# Mutating a minibinder against cytochrome c-551

The binder covers a patch of cytochrome c-551 where a short helical stretch lies between two loops, one presenting a pair of valines and the other rich in proline. Small nonpolar side chains here sit among amides and exposed backbone that can form hydrogen bonds.

Target sequence: MKSYLLATSASVLALGAVATASADPVALATQRGCMACHQIETKVVGPAYKEVAAKYKGQADAVAALSAKVKAGGSGVWGPVPMPPNAHVSDEDIKVIVEWVMSL

Starting binder, 86 residues: MSAAEQAIRALLQRPAITRRDRRGLERLIRLMKTDAAGYRRQLRRLRIYFRRKLRRYERRGASAESINYASQALLLAEHLERRANQ

Predicted complex (target, then binder):
Amino acid sequence: MKSYLLATSASVLALGAVATASADPVALATQRGCMACHQIETKVVGPAYKEVAAKYKGQADAVAALSAKVKAGGSGVWGPVPMPPNAHVSDEDIKVIVEWVMSL
Amino acid sequence: MSAAEQAIRALLQRPAITRRDRRGLERLIRLMKTDAAGYRRQLRRLRIYFRRKLRRYERRGASAESINYASQALLLAEHLERRANQ
């Protein structure tokens, strides 16, 4: 008996809904190292992400400006403790994370 | 779960974490819940440990991933130590 199964296309379709696992930005931010210093509602080392979203709300270039700051790191806007550079994070992943932050 | 615990658990998800780092951070979470003085002592130990690790990684030219991880682990340990000592 071949154990067929029928991995029928139906099974594939159920697993194709795994494509809804398109970049979960919280998981992405966690794995890329953002969430040790940032949380959504509560300040830790860095500002809460809702505070960032509120500060940049309505700025047309917010995603580009914030993405550059994430890549390079730095201090000043939120205090003297610097965010380390995130050279290990691709520009695409940074944009996904920053767009999610701006949607909060 | 508290913001402090969430932040520590975020470090547990980092690809650069070593088994030793994981044990130290898991111990920190346990002490946070059971032993405030032990929690403060473990924070001091982890601050010293991650500062030394970061300095070593910088000297040896470790990957950007590893340097960023060690930097964030150190910053978190310093932040939590300051809070715990207030």
């Amino acid at each position: 008996m071949k154990s067929y199964l029928l991995a029928t296309s139906a099974s594939v379709l159920a697993l194709g809904a795994v494509a809804t696992a398109s970049a979960d930005p919280v998981a992405l931010a966690t794995q890329r190292g953002c969430m040790a210093c940032h949380q959504i509602e509560t300040k830790v080392v860095g500002p809460a992400y809702k505070e960032v979203a509120a500060k940049y709300k309505g700025q047309a270039d917010a995603v580009a400006a914030l993405s550059a700051k994430v890549k390079a790191g730095g201090s000043g806007v939120w205090g003297p403790v610097p965010m380390p550079p995130n050279a290990h994070v691709s520009d695409e992943d940074i944009k996904v994370i920053v767009e999610w932050v701006m949607s909060l | 779960m508290s913001a402090a615990e969430q932040a520590i658990r975020a470090l547990l998800q980092r690809p650069a974490i070593t088994r030793r780092d994981r044990r130290g951070l898991e111990r920190l979470i346990r002490l946070m819940k059971t032993d405030a003085a032990g929690y403060r002592r473990q924070l001091r130990r982890l601050r010293i440990y991650f500062r030394r690790k970061l300095r070593r990684y910088e000297r040896r030219g470790a990957s950007a991933e590893s340097i960023n991880y060690a930097s964030q682990a150190l910053l978190l340990a310093e932040h939590l130590e300051r809070r715990a000592n207030q």

All structures and outcomes here are computed, so scoring above or below reflects predicted interface quality, untested by experiment.

In the binder's first helix, Ala3 lies against target Thr42, Ala7, Ala10 and Leu11 gather around target Ala36, and Gln13 meets target Thr30. The fourth helix runs from target His88 past Pro84 to Val44 and Val45, making hydrogen bonds through binder Asn68, Gln72 and His79. Every mutation is in the binder, and each design is made from and compared with the working design, the best so far.

## Ala7Lys and Leu11Gly

With lysine in place of Ala7 and glycine in place of Leu11, the design scores far below the start. Both original residues rest on target Ala36, and the mutant has no reliable placement. Lysine may crowd that spot, while glycine removes a nonpolar side chain and may loosen the helix.

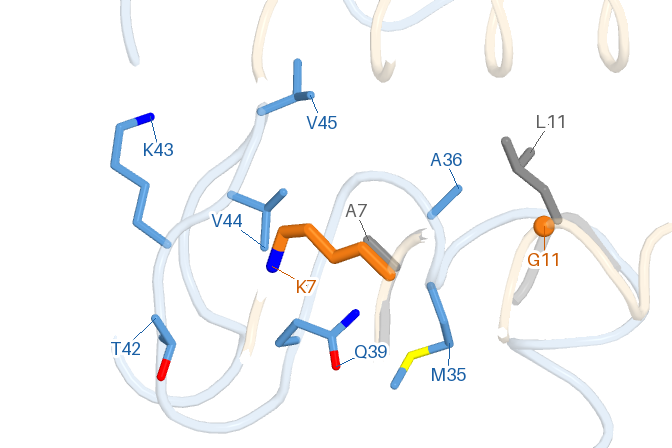
Lys7 and Gly11 overlaid on the starting pose near target Met35, Ala36 and Gln39, with old side chains gray, new ones orange and target residues blue. Throughout, dashed lines are the polar contacts of just the one model drawn; the discussion ignores those that don't recur across predictions.

## Gln6Arg and Arg14His

Arginine in place of Gln6, with histidine in place of Arg14, scores above the start and becomes the working design. Gln6 only grazes target Gln39, whereas the longer Arg6 lies against it and forms a hydrogen bond, and the backbone of binder Ala3 bonds to it too. These gains may outweigh the looser contact of binder position 14 with target Gly33, Ala7 with target Ala36, and Ala64 with target Ala87 and His88.

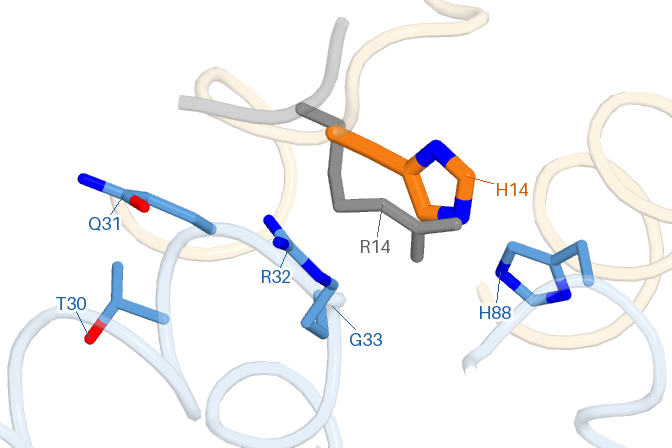
Histidine in place of Arg14, near target Thr30, Gln31 and Gly33.

## Leu11Phe and Leu75Val

Phenylalanine in place of Leu11 and valine in place of Leu75 score below the working design. Phe11 still meets target Ala36, but the shorter Val75 contacts target Val45 instead of Pro84. Binder Gln72 shifts its packing from target Cys37 to Gly33, and Ala3 leaves target Thr42, suggesting a poorer fit along both helices.

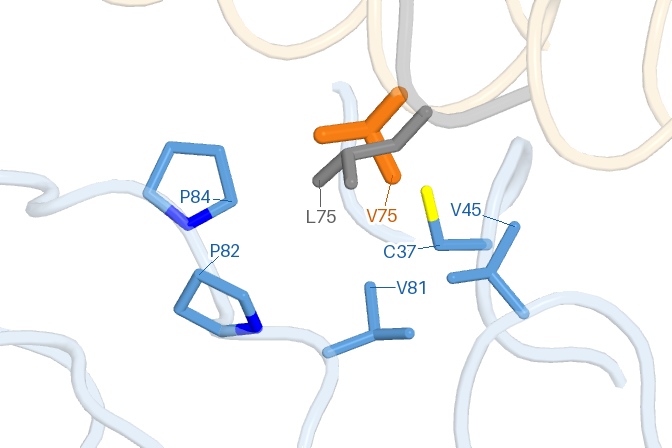
Valine in place of Leu75, near target Val45 and Pro84.

## Asn68Val and Leu75Lys

A design with valine in place of Asn68 and lysine in place of Leu75 scores far below the working design, with no dependable pose. Valine cannot reproduce the hydrogen bonds from Asn68 to target Asn86 and the Pro85 backbone. Lysine brings a charge to where leucine covers target Pro84, so either mutation could be responsible.

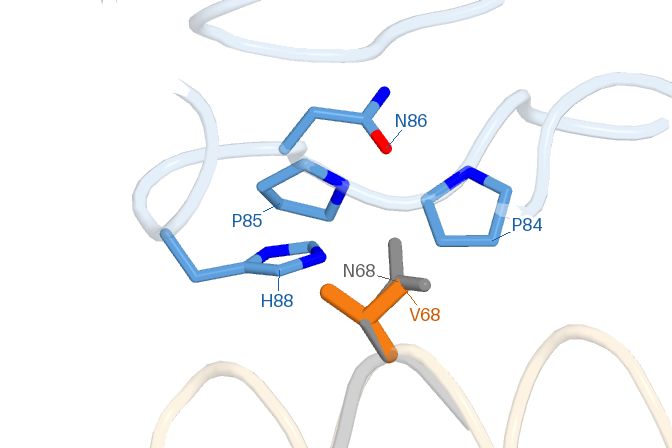
Valine in place of Asn68, overlaid on the earlier pose near target Pro85, Asn86 and His88.

## Ala3Leu and Glu65Tyr

Putting leucine in place of Ala3 and tyrosine in place of Glu65 scores far below the working design. Ala3 sits against target Gln39 and Thr42, and Glu65 against target His88. The binder's position becomes uncertain, perhaps because one or both ends of the interface lack room for added bulk.

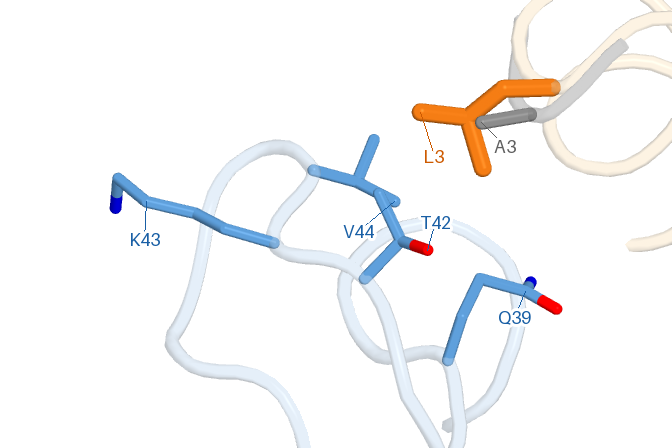
Leucine in place of Ala3, near target Gln39 and Thr42.

## Leu76Phe and His79Tyr

With phenylalanine in place of Leu76 and tyrosine in place of His79, the binder scores far below the working design and cannot be placed with confidence. His79 lies on target Val44 and Val45 and hydrogen-bonds to the Val44 backbone, a geometry the longer tyrosine probably cannot match. Leu76 only brushes those valines and target Ala36, but a rigid ring might crowd them.

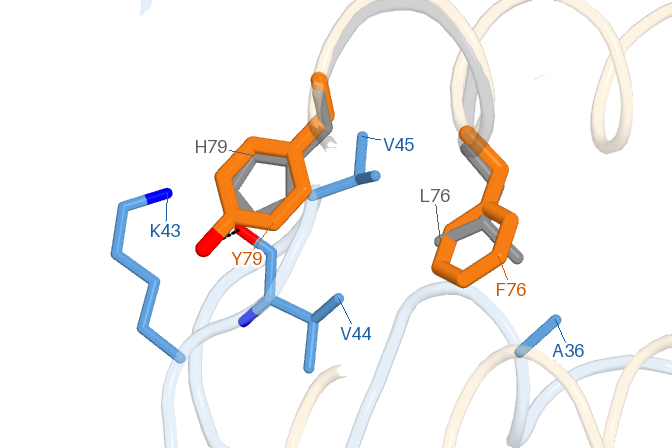
Binder Phe76 and Tyr79 beside target Ala36, Val44 and Val45.

## Gln13Asn and Leu76Gln

Asparagine in place of Gln13, together with glutamine in place of Leu76, scores far below the working design. No clear binding mode emerges. The shorter Asn13 may fall short of target Thr30, and Gln76 puts a polar group near the target's nonpolar valines.

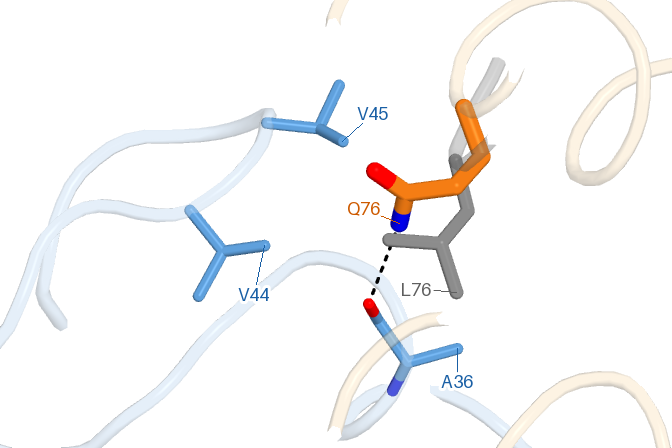
Glutamine in place of Leu76, near target Ala36, Val44 and Val45.

## Gln72Arg and Leu76Thr

The design carrying arginine in place of Gln72 and threonine in place of Leu76 scores far below the working design. Gln72 bonds to the backbone of target Gly33 and touches Cys37, but the mutant's pose is too uncertain to show what arginine does. Threonine is more polar than leucine and less suited to a helix, and a third setback involving Leu76 suggests that this leucine matters.

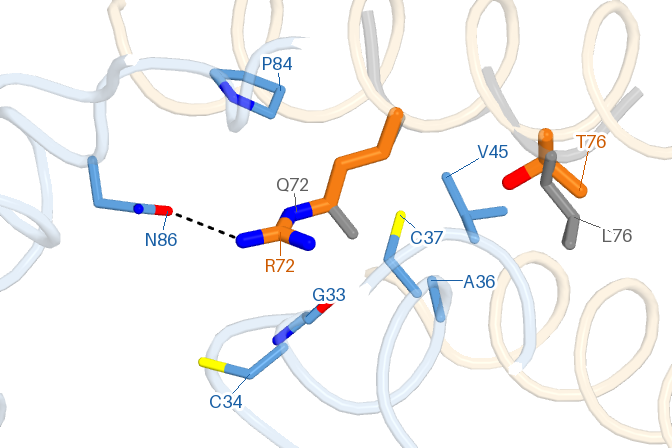
Binder Arg72 and Thr76 near target Gly33, Cys37 and Val45.

## Ala3Glu and Ala10Arg

Glutamate in place of Ala3 and arginine in place of Ala10 score far below the working design, leaving the pose unresolved. The alanines sit against target Thr42 and Met35 respectively. A long, charged side chain at either position may keep the first helix from approaching as closely.

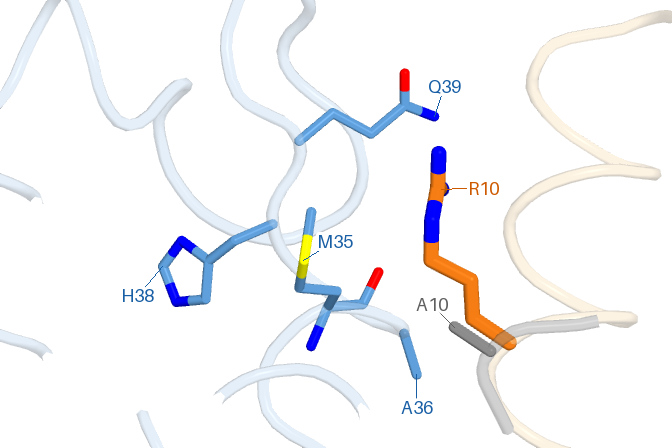
Arginine in place of Ala10, near target Met35 and Ala36.

## Ala3Glu and Ala64Glu

With glutamate in place of both Ala3 and Ala64, this design scores below the working design. Glu3 keeps the contacts with target Gln39 and Thr42, and Glu64, like alanine, only skims target Ala87 and His88. Binder Arg6 loses its hydrogen bond to target Gln39, possibly drawn away by Glu3 one turn off. Since a pose survives with Glu3, Arg10 looks the likelier disruption in the previous design.

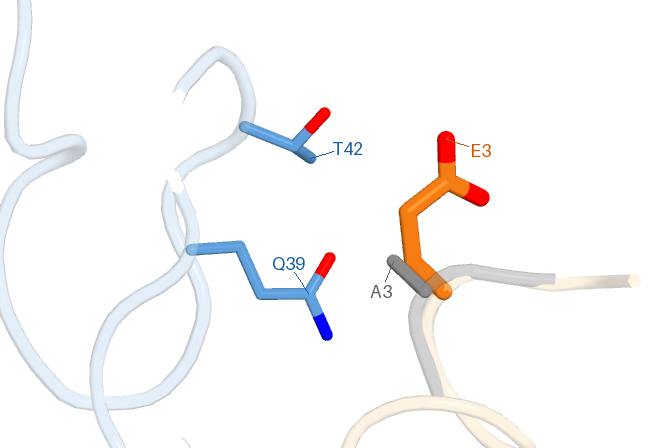
Glutamate in place of Ala3, near target Gln39 and Thr42.

## Ala3Glu and Ser71Arg

Pairing glutamate in place of Ala3 with arginine in place of Ser71 also scores below the working design. Position 3 keeps its contacts, Arg71 rests on target Pro84 as serine does, and binder Leu75 gains contact with target Val45. The contacts do not explain the drop.

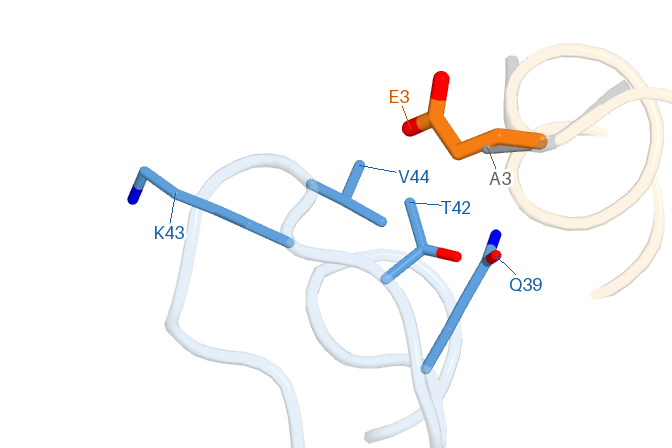
Glutamate in place of Ala3, with target Gln39, Thr42, Lys43 and Val44.

## Leu76Lys and His79Leu

Lysine in place of Leu76 and leucine in place of His79 give a design that scores far below the working design and has no trustworthy pose. Leucine's side chain cannot replace the histidine's hydrogen bond to the target Val44 backbone. Lysine adds a charge near the target's valines, where burial would probably be costly.

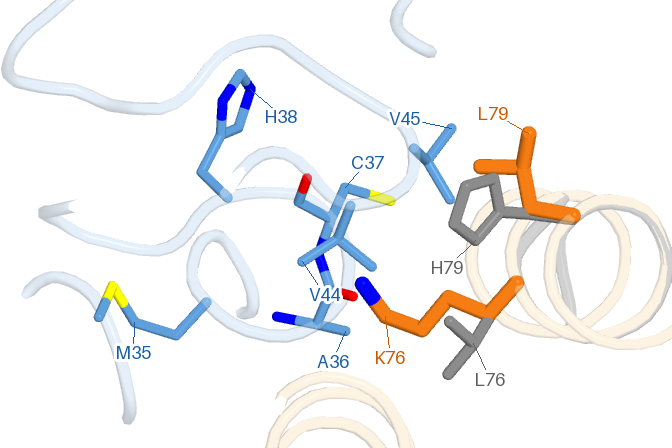
Binder Lys76 and Leu79 overlaid on the earlier pose near target Ala36, Val44 and Val45.

## Ala3Leu and Asn68Glu

With leucine in place of Ala3 and glutamate in place of Asn68, the binder scores far below the working design. Its placement is again uncertain. Leucine may crowd target Thr42, and glutamate is longer than asparagine and lacks the amide donor suited to the backbone carbonyl of target Pro85.

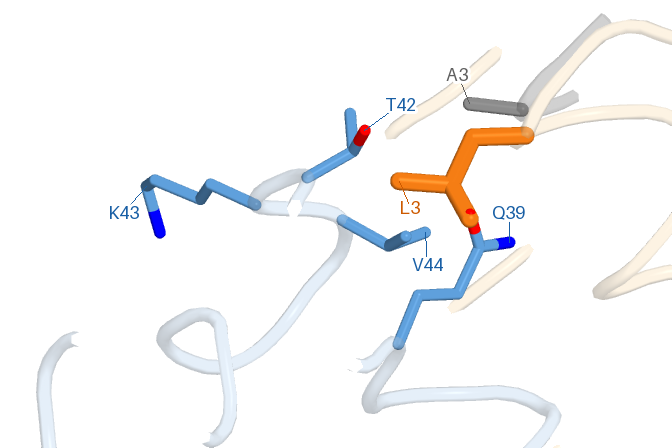
Leucine in place of Ala3, overlaid on the earlier pose near target Gln39 and Thr42.

## Ala7Ser and Gln72Arg

Serine in place of Ala7 and arginine in place of Gln72 score far above the working design, and both are carried forward. Where Ala7 makes only glancing contact, Ser7 settles on target Ala36 and hydrogen-bonds to its backbone and to Gln39, although binder Ala3 loses its own bond to that glutamine. Arg72 keeps the bond to the target Gly33 backbone, lies along Gly33, Cys37 and Pro84, and adds a hydrogen bond to Asn86.

Serine supplies a hydroxyl with little bulk, while arginine has the length and donors to bridge two parts of the target. Neither can be credited alone. The earlier poor result with Arg72 may reflect its partner Thr76, or the absence of Ser7.

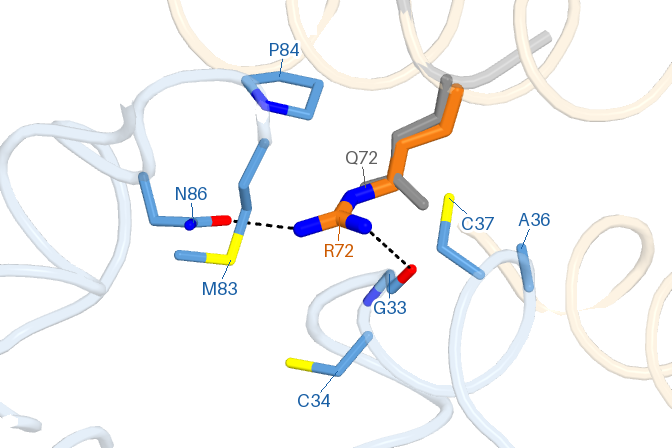
Arginine in place of Gln72, among target Gly33, Cys37, Pro84 and Asn86.

## Arg20Ser and Ala64Glu

The design with serine in place of Arg20 and glutamate in place of Ala64 scores above the working design and replaces it. Position 20, in the second helix, has no lasting target contact before or after, and position 64 stays at the fringe of target Ala87 and His88. Binder Leu76 now rests on target Val45, but the mutated residues' own contacts do not explain the gain.

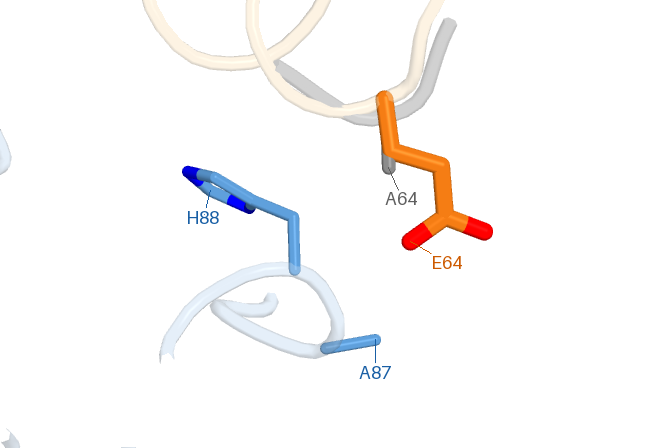
Glutamate in place of Ala64, near target Ala87 and His88.

## Ser7Thr and Ala10Ile

Threonine in place of Ser7, with isoleucine in place of Ala10, scores far below the working design and yields no convincing pose. Ser7 fits against target Ala36, and Ala10 against target Met35. Threonine keeps a hydroxyl, but both replacements branch next to the backbone and may be too bulky for so close an approach.

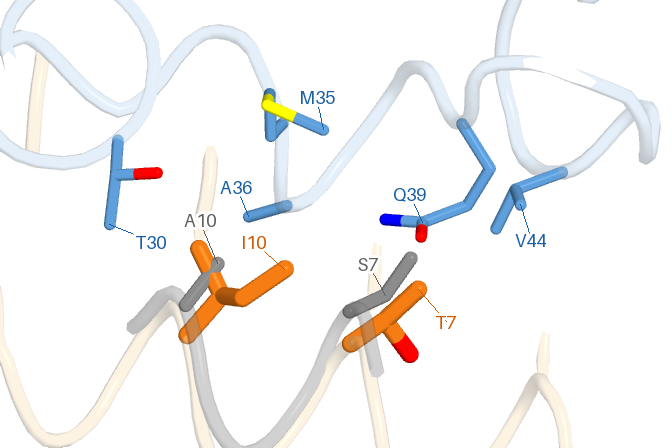
Binder Thr7 and Ile10 near target Met35, Ala36 and Gln39.

## Glu64Leu and Glu65Ser

With leucine in place of Glu64 and serine in place of Glu65, the binder scores far below the working design. Leu64 gains contact with target Ala87, but the short Ser65 hardly reaches target His88, on which Glu65 rests. The pose shifts and binder Leu76 leaves target Val45, so the new nonpolar contact apparently cannot make up for the losses.

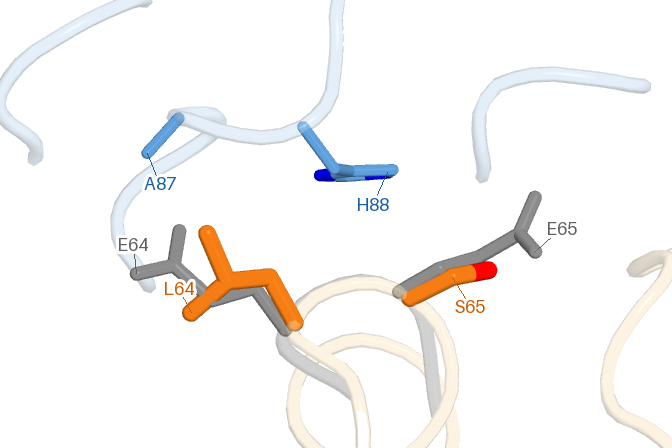
Binder Leu64 and Ser65 beside target Ala87 and His88.

## Arg6Ala and Ala10Arg

Alanine in place of Arg6 and arginine in place of Ala10 score far below the working design, without a reliable pose. Ala6 gives up the long side chain that lies on target Gln39, and Arg10 again puts bulk and charge against target Met35. Either could unseat the first helix.

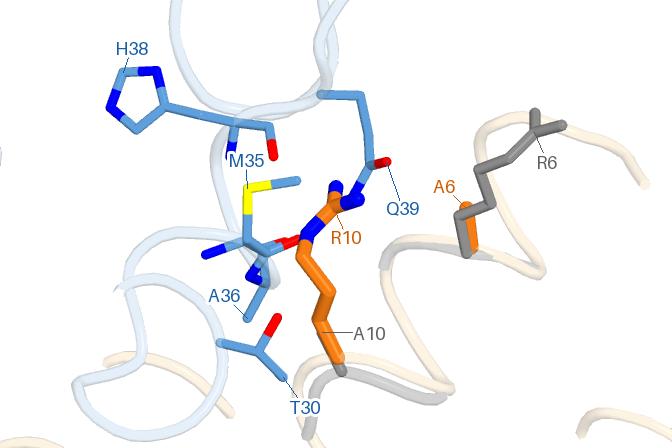
Binder Ala6 and Arg10 overlaid on the earlier pose near target Met35 and Gln39.

## The final design

The best design overall carries arginine in place of Gln6, serine in place of Ala7, histidine in place of Arg14, serine in place of Arg20, glutamate in place of Ala64 and arginine in place of Gln72. It scores far above the start, and its interface is predicted with confidence.

Final sequence: MSAAERSIRALLQHPAITRSDRRGLERLIRLMKTDAAGYRRQLRRLRIYFRRKLRRYERRGASEESINYASRALLLAEHLERRANQ

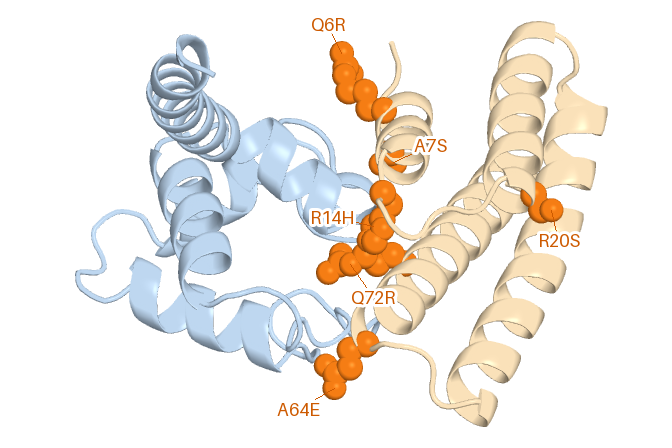
The whole final complex, with the target pale blue, the binder pale orange and side chains that differ from the start as orange spheres.

## What this target wants from a binder

On the binder's first helix, the predictions favor small residues at the closest approach: Ala3 on target Thr42, Ala10 on target Met35, and Ser7 bonding to target Ala36 and Gln39. Longer side chains flank them, with Arg6 on target Gln39, Leu11 on target Ala36 and Gln13 on target Thr30.

On the fourth helix, they favor polar side chains that reach the target's backbone: Asn68 to target Pro85, Arg72 to target Gly33 and His79 to target Val44, with the first two also bonding to target Asn86. Binder Leu75 and Leu76 provide nonpolar cover for target Pro84 and Val45, while binder Ser71 meets that proline and Glu65 rests on target His88.

Because the mutations come in pairs, single-position preferences remain inferences. With that caution, the predictions argue against enlarging binder positions 3, 7 and 10, shortening Glu65, replacing Asn68 or His79, exchanging Leu75 for a shorter or charged residue, and putting a polar, charged or aromatic side chain in place of Leu76.